Student: Which surface does this antibody Fv cover?

Tutor: A sheet edge and the neighbouring helices and loops of a bacterial excinuclease ABC C subunit domain protein. All structures and binding outcomes here are computed, not measured.

Student: The target is: MYYTYVLESLASGRHYFGHTQNLEERLTRHNSGKVRSTKAFRPWRLIYYEEFATRSEAFQREQFFKTIEGRQWLKGRGIL

The starting Fv, numbered sequentially along each chain, is: VH: QITLKESGPTLVKPTQTLTLTCTVSGFSLTKYEIHWIRQPPGKALEWLGVIETLGGANYNAAFMSRLTITKDNSKNQVVLTMNNMDPVDTATYYCARFKIRYLYFDYWGQGTLVTVSS VL: DIQMTQSPSSLSASVGDRVTITCKASQDIYYALAWYQQKPGKAPKLLIYDASKRFTGVPDRFSGSGYGTDFTFTISSLQPEDIATYFCQQHLSILTTFGQGTKLEIK

Modelled complex:
């Protein structure tokens, strides 16, 4: 299983989009400062995810969330 | 007044399928997620899964193979189906409304005890 | 999974007593901890979130503190209506987990 996920910074309210095979391991990496792009805004909360059978599907969904349309989709769901 | 209430059988035999219904009032299932959570006697609460506002469902990996959550927005009902019940599945089953921005449960049903025994 | 361990599992106290319940996380959850009250035969109610913030309408006698892995829930002056089971929840992740609960009785 592959996951596309959304994080929210507890400190700043910023959002981060990614994909992974292991949600708990990946959240721990973000919060332990092992991810350069997210370490400055720790701690992070895992607020949303979707499951996919393939990495390609999860990657494509992540790219969608990074678009204006994708962020509006997330906002319409009450996620952002 | 916001309410949630679980209903269904209180006794199920091993291998049978459990079906529980959560009936909600005071809010729309098109605007709020409903989660299912259970508590085995003397043990911690266990998250089972969620039905999202748009009808997608996510399940705890430990239960994924035998768990289905569906809903009917017009009937204000969320339905949990769990196949192949075992005595270890004896628990009080709750439905709860989820506050997605905060990741907490602001309103819960009172729960229903389901006993699995021959 | 982030394991949540409560102590004690049960306790008895008198009206007016200060009551303290603890919750320990198996890993750092920062301040993302909630406390719930469930009276016998009733639905659980949210009391505290983000370790120390009282939910709307929650009396001042209920409080919470902690950061990281060790968290405390306190009732400053126990009232008869506070008979309930209390449990914690980590809300750092949508993959949420709960403590086993603490049953509080009035002696």
């Amino acid at each position: 299983m592959y996951y596309t996920y959304v994080l929210e910074s507890l400190a700043s309210g910023r959002h981060y989009f990614g994909h992974t095979q292991n949600l708990e391991e990946r959240l721990t990496r973000h919060n332990s400062g092992k991810v350069r792009s997210t370490k400055a805004f720790r701690p992070w909360r895992l607020i949303y995810y979707e499951e996919f059978a393939t990495r390609s599907e999860a990657f494509q969904r992540e790219q969608f969330f990074k678009t204006i349309e994708g962020r509006q989709w997330l906002k319409g769901r009450g996620i952002l | 007044q916001i309410t949630l209430k679980e209903s269904g059988p209180t006794l199920v035999k091993p291998t049978q399928t459990l079906t529980l219904t959560c009936t909600v009032s005071g809010f729309s299932l098109t605007k709020y997620e409903i989660h299912w959570i259970r508590q085995p006697p003397g043990k911690a609460l266990e998250w089972l899964g969620v039905i999202e506002t748009l009808g997608g469902a996510n399940y705890n990996a430990a239960f994924m193979s035998r768990l289905t959550i569906t809903k009917d927005n017009s009937k204000n009902q969320v339905v949990l189906t769990m196949n192949n019940m075992d005595p270890v599945d004896t628990a009080t089953y709750y439905c709860a409304r989820f506050k997605i921005r905060y990741l907490y449960f602001d309103y819960w049903g009172q729960g229903t005890l389901v006993t699995v025994s021959s | 999974d982030i394991q949540m361990t409560q102590s004690p599992s049960s306790l008895s106290a008198s009206v007016g007593d200060r009551v303290t319940i603890t919750c320990k996380a198996s890993q750092d959850i920062y301040y993302a901890l909630a406390w719930y009250q469930q009276k016998p035969g009733k639905a659980p109610k949210l009391l505290i979130y983000d370790a120390s913030k009282r939910f709307t309408g929650v009396p001042d006698r209920f409080s919470g503190s902690g950061y990281g892995t060790d968290f405390t829930f306190t009732i400053s002056s126990l009232q008869p209506e506070d008979i309930a089971t209390y449990f914690c929840q980590q809300h750092l992740s949508i993959l949420t987990t709960f403590g086993q609960g603490t049953k509080l009785e009035i002696k």

What does heavy-chain Leu54→Thr/light-chain Tyr31→Asn/Leu92→Phe do?

Tutor: It is predicted to be severely damaging. Originally these residues touch target Arg77, Leu10 and Leu27, respectively. The variant has no reliable placement, so the cause is unclear. The start remains the working design, which only advantageous steps replace.

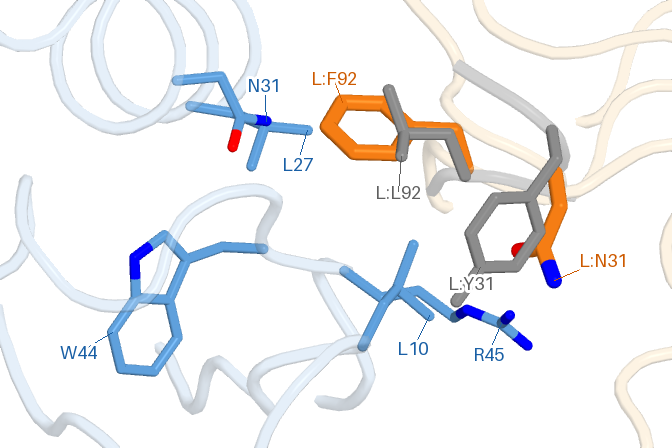
Light-chain Leu92→Phe/Tyr31→Asn overlaid on the earlier pose near target Leu10 and Leu27, with old side chains gray, new ones orange and target residues blue. Here and below, any dashes link polar atoms that lie close in one sampled model; the text follows the consensus of the predictions, so the two can differ.

Student: And heavy-chain Tyr102→Lys/light-chain Tyr30→Trp?

Tutor: Predicted to be advantageous, this becomes the working design. The tryptophan still lies against target Asn31 and Pro43, without tyrosine's hydrogen bond. The lysine loses a backbone hydrogen bond to target Arg45 and brings like charge near it, while light-chain His91 gains a bond to that arginine. These contacts don't readily explain the improvement.

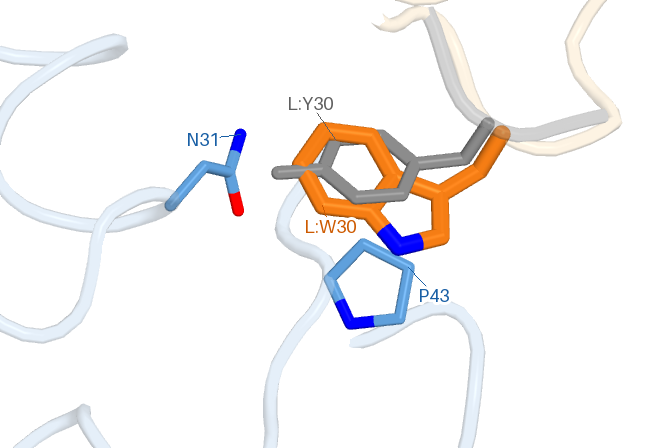
Light-chain Tyr30→Trp beside target Asn31 and Pro43.

Student: What about light-chain Trp30→Ser/Leu92→Met/Ser93→Ile?

Tutor: That step is predicted to be damaging. Methionine reaches target Trp44 and isoleucine Glu24, but the small serine loses Asn31, and packing on target Leu23, Leu46 and Ile79 is lost elsewhere. The losses may outweigh the gains.

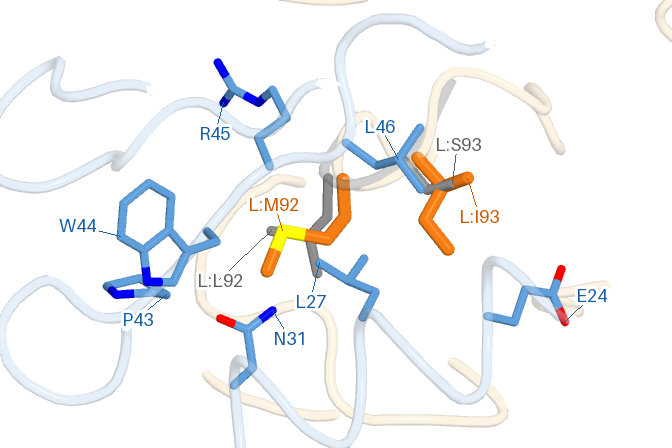
Light-chain Leu92→Met/Ser93→Ile near target Glu24 and Trp44.

Student: Heavy-chain Ile100→Thr/light-chain Trp30→Asp?

Tutor: The prediction is strongly damaging, with no dependable pose. Isoleucine covers target Ile79, and tryptophan Asn31 and Pro43. Smaller polar groups probably suit these largely nonpolar contacts poorly.

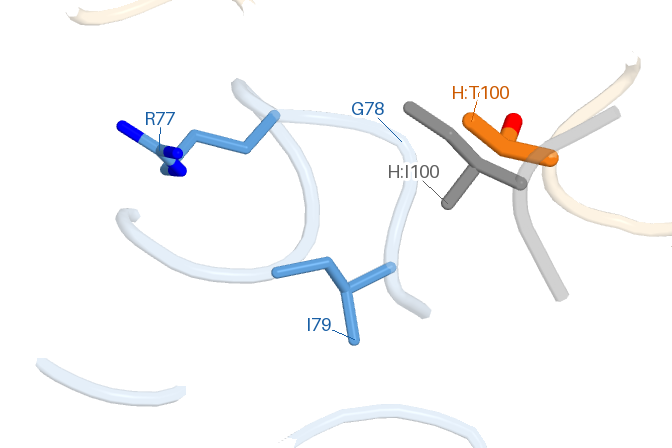
Heavy-chain Ile100→Thr overlaid on the earlier pose near target Ile79.

Student: How does heavy-chain Glu52→Phe/Gly56→Asn/light-chain Trp30→Tyr fare?

Tutor: It is predicted to be advantageous, and all three carry forward. Phenylalanine trades a salt bridge with target Arg77 for packing against Tyr48 and Tyr49, suggesting that this aromatic patch welcomes a ring. The asparagine makes no lasting contact, and the restored tyrosine keeps target Asn31 and Pro43 covered. No substitution can be credited alone.

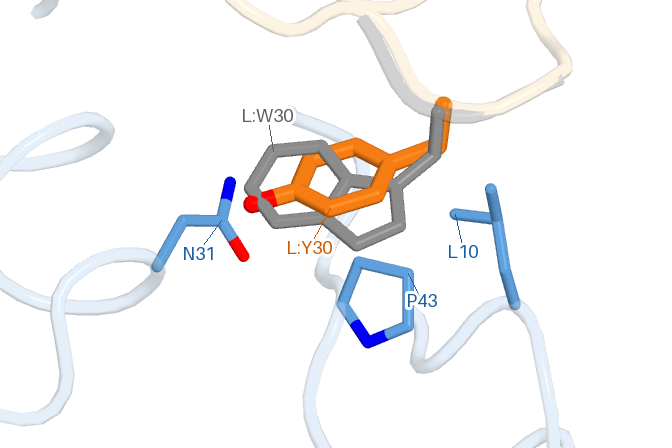
Light-chain Trp30→Tyr beside target Asn31 and Pro43.

Student: Light-chain His91→Asp/Leu92→Val/Leu95→His?

Tutor: Severely damaging, by prediction, and no trustworthy complex emerges. In the working design, the histidine's backbone bonds to target Arg45, while the leucines cover Leu23, Glu24, Leu27 and Tyr49. Shorter or more polar replacements may undo that fit.

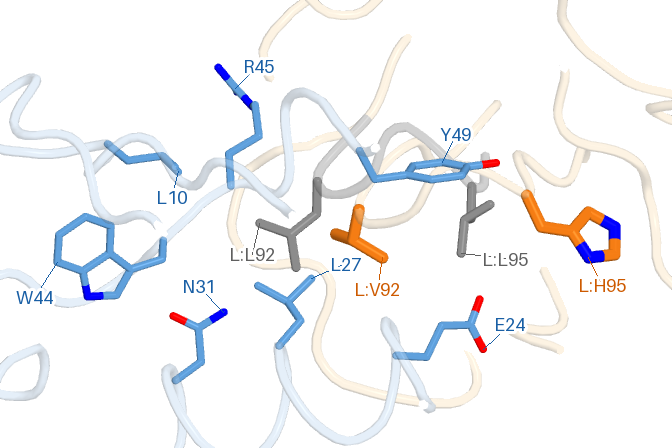
Light-chain Leu92→Val/Leu95→His overlaid on the earlier pose near target Leu27 and Tyr49.

Student: What follows from heavy-chain Lys102→Glu/light-chain His91→Tyr?

Tutor: The pair is predicted to be damaging. Glutamate removes the like charge beside target Arg45, yet both new residues only graze that arginine. It loses its bond to the histidine's backbone and its salt bridge with light-chain Asp50, which plausibly explains the decline.

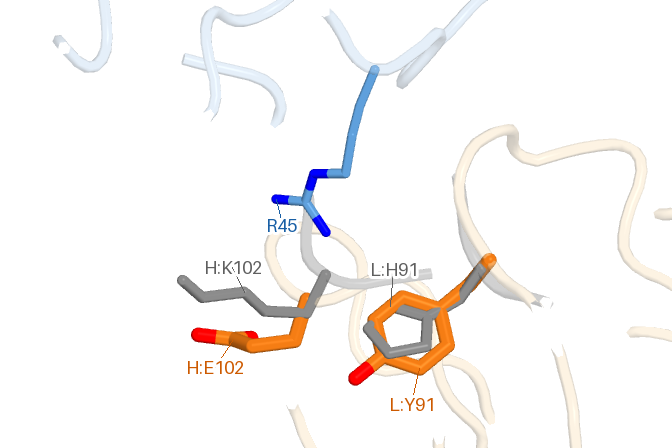
Heavy-chain Lys102→Glu/light-chain His91→Tyr around target Arg45.

Student: And heavy-chain Glu33→Ala/Thr53→Arg/Gly55→Asn?

Tutor: These are predicted to be advantageous and join the working design. Where threonine only brushes target Arg77, the longer arginine rests against Arg77 and Gly78. The other two positions make no steady contact before or after. Heavy-chain Phe52, Leu54 and Asn56 gain target Ile79, Gly76 and Arg77, respectively, though the leucine leaves Trp73. Broader coverage of this helix end may be the benefit.

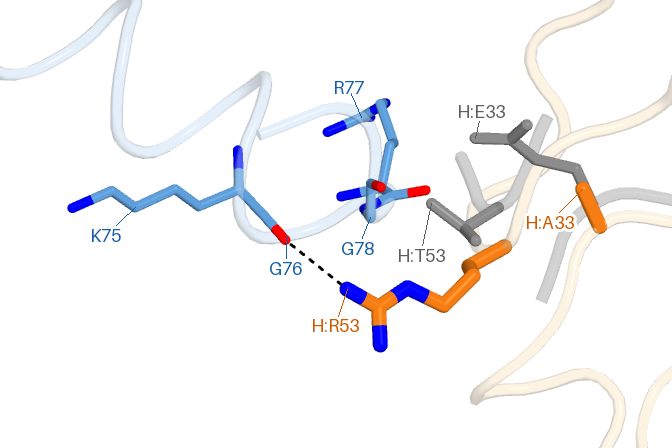
Heavy-chain Thr53→Arg/Glu33→Ala with target Arg77 and Gly78, the old binder overlaid on the new pose.

Student: Heavy-chain Leu54→Ile/Lys102→Val/light-chain Asp50→Gly?

Tutor: Together they are predicted to be heavily damaging. Valine's backbone bonds to target Arg45, but glycine gives up the salt bridge there. Isoleucine loses target Gly76, and heavy-chain Asn56 stops packing against target Arg77. Either site could contribute.

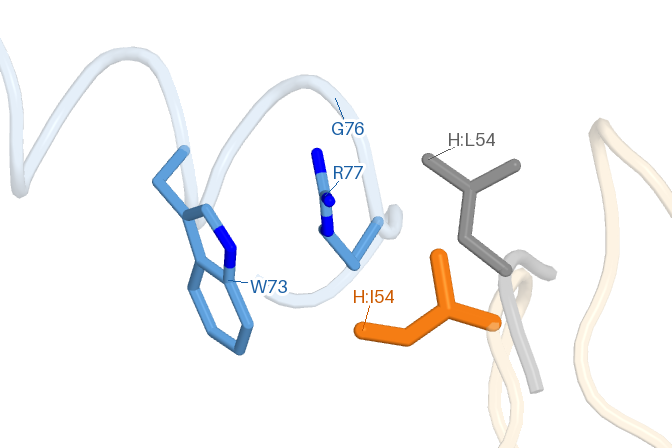
Heavy-chain Leu54→Ile near target Gly76 and Arg77.

Student: What of heavy-chain Tyr59→Val/light-chain Ser93→Ile/Ile94→Met?

Tutor: The predicted effect is damaging. The new isoleucine adds packing on target Glu24, Leu27 and Leu46, but methionine exchanges Ile47 for Tyr48, and valine loses the backbone hydrogen bond to Tyr49. Packing on target Leu23 and Glu51 also goes, so the added bulk may unsettle its surroundings.

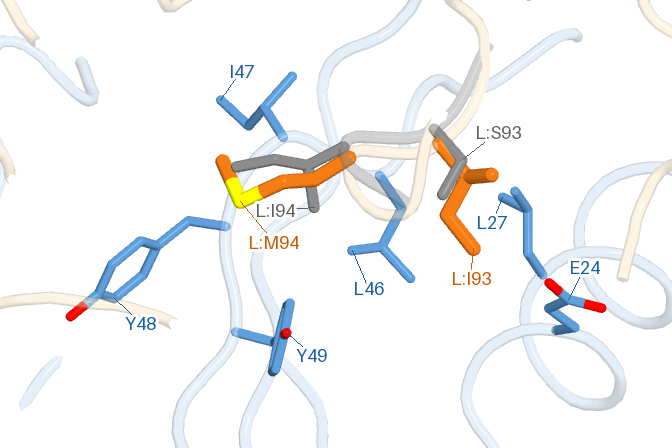
Light-chain Ile94→Met/Ser93→Ile near target Leu27, Ile47 and Tyr49.

Student: Heavy-chain Leu103→Lys/light-chain Ile94→Glu?

Tutor: This is predicted to be severely damaging, leaving no credible pose. Both original side chains touch target Ile47, and burying charges against that hydrophobic residue is probably costly.

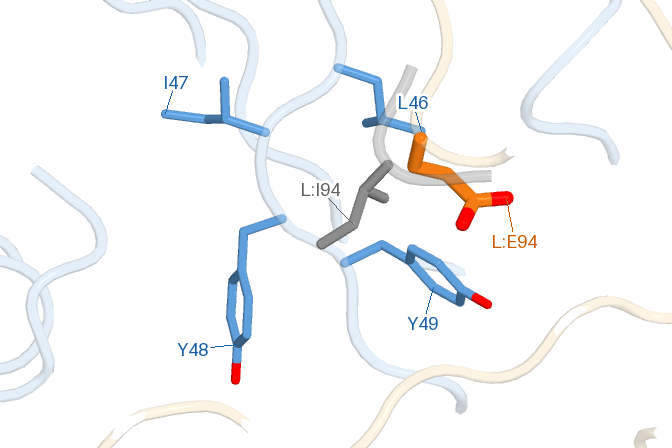
Light-chain Ile94→Glu near target Ile47 and Tyr49.

Student: How about heavy-chain Leu54→Asp/Leu103→Ile/light-chain His91→Asp?

Tutor: Strongly damaging in the prediction, although the aspartates form salt bridges with target Arg77 and Arg45. Replacing the leucines sacrifices their packing on target Gly76 and Ile47. The new charge pairs may not repay that loss and the cost of shedding water.

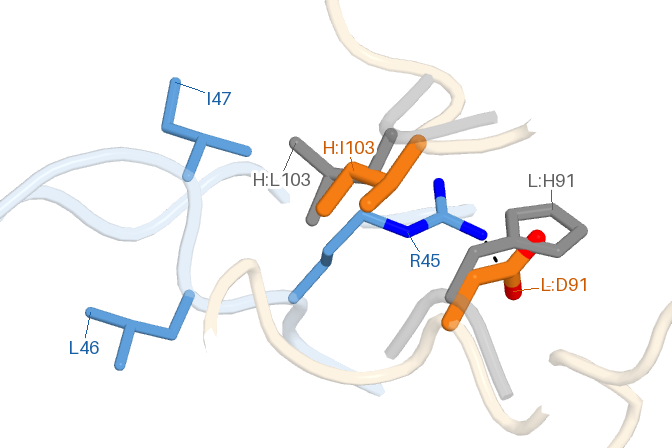
Heavy-chain Leu103→Ile/light-chain His91→Asp near target Arg45 and Ile47.

Student: Heavy-chain Lys102→Glu/Leu103→Trp/light-chain His91→Glu?

Tutor: The combination is predicted to be very damaging. Tryptophan keeps leucine's contacts with target Arg45 and Ile47, but neither glutamate forms a salt bridge. Heavy-chain Arg101 loses packing on target Glu8 and its backbone bond to Arg45, suggesting a disturbed loop.

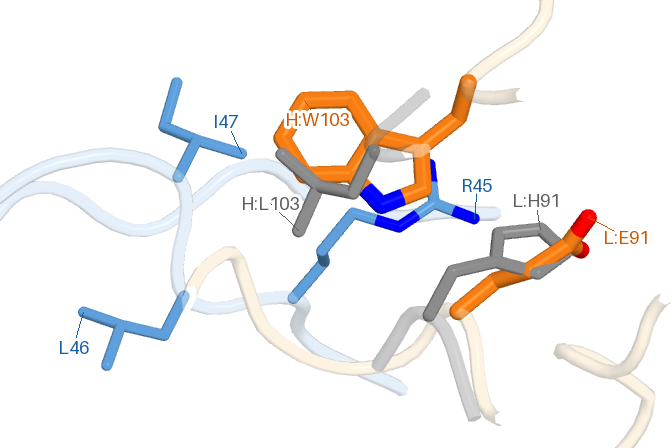
Heavy-chain Leu103→Trp/light-chain His91→Glu beside target Arg45 and Ile47.

Student: And heavy-chain Asn56→Val/Asn58→Leu/light-chain Ala32→Asp?

Tutor: Predicted to be severely damaging, this variant cannot be placed reliably. The asparagines hydrogen-bond to target Tyr48, Arg77 and the Tyr49 backbone, which aliphatic side chains cannot do. Aspartate also adds charge where alanine skims target Arg45, so the blame is uncertain.

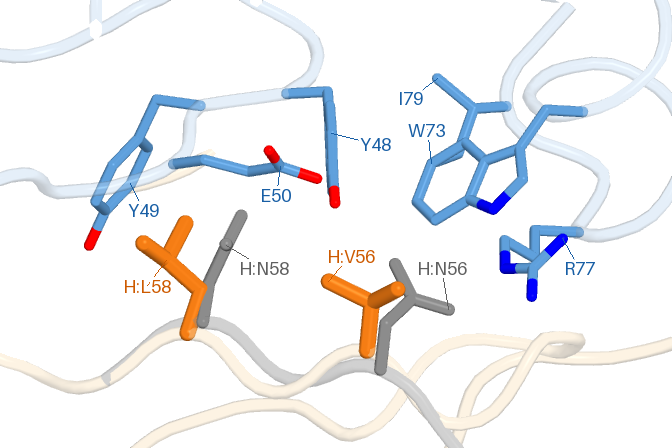
Heavy-chain Asn56→Val/Asn58→Leu overlaid on the earlier pose near target Tyr48, Tyr49 and Arg77.

Student: What does heavy-chain Leu103→His/light-chain Leu92→Trp/Ile94→Leu do?

Tutor: It is predicted to be heavily damaging. Histidine bonds to target Glu8 and Arg45, and tryptophan moves from Leu27 toward Leu10 and Trp44. The pose shifts, losing packing on target Ile47 and both backbone hydrogen bonds to Leu46, which probably align the binder.

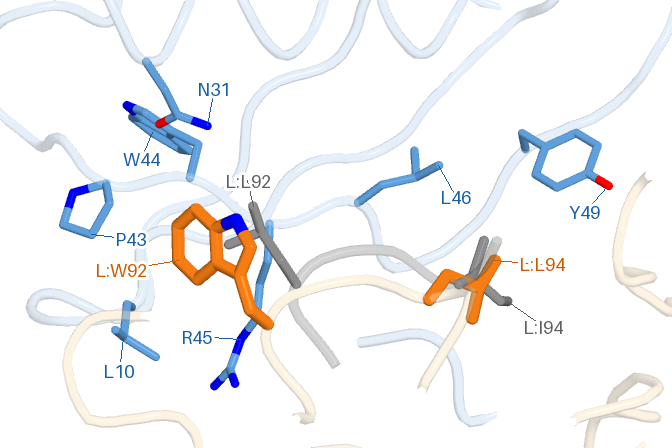
Light-chain Leu92→Trp/Ile94→Leu near target Trp44, Leu46 and Tyr49.

Student: Which design is best overall?

Tutor: The one carrying heavy-chain Glu33→Ala/Glu52→Phe/Thr53→Arg/Gly55→Asn/Gly56→Asn/Tyr102→Lys with the original light chain. It is predicted to be far better than the start, with a confidently modelled interface: VH: QITLKESGPTLVKPTQTLTLTCTVSGFSLTKYAIHWIRQPPGKALEWLGVIFRLNNANYNAAFMSRLTITKDNSKNQVVLTMNNMDPVDTATYYCARFKIRKLYFDYWGQGTLVTVSS VL: DIQMTQSPSSLSASVGDRVTITCKASQDIYYALAWYQQKPGKAPKLLIYDASKRFTGVPDRFSGSGYGTDFTFTISSLQPEDIATYFCQQHLSILTTFGQGTKLEIK

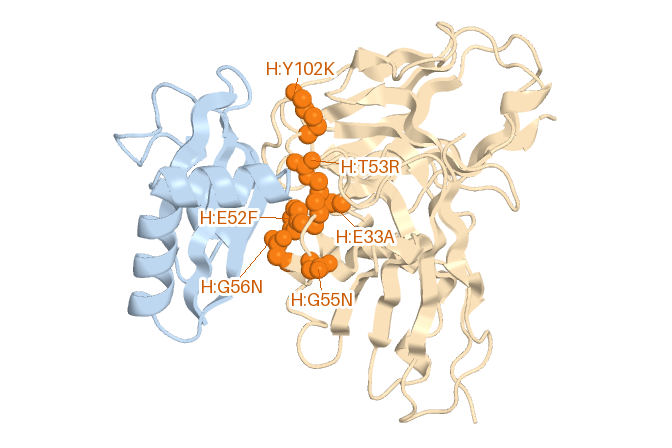
The final complex, with the target pale blue, the binder pale orange and changed side chains as orange spheres.

Student: What does this target want from a binder?

Tutor: The predictions favor aliphatic residues along the sheet edge: light-chain Leu92 and Ile94 pairing backbones with target Leu46, light-chain Leu95 against target Tyr49, and heavy-chain Leu103 against target Ile47. Around these, they favor salt bridges from light-chain Asp50 to target Arg45 and from heavy-chain Arg101 to target Glu8, plus light-chain His91 and a ring at light-chain position 30. Heavy-chain Phe52, Arg53 and Leu54 supply packing around target Tyr48 and Arg77, with hydrogen bonds from heavy-chain Asn56 and Asn58.

They disfavor trading packing for charge, adding acids merely because a target arginine is near, and disturbing the backbone pairing. Since the substitutions come in groups, each single-position preference remains an inference.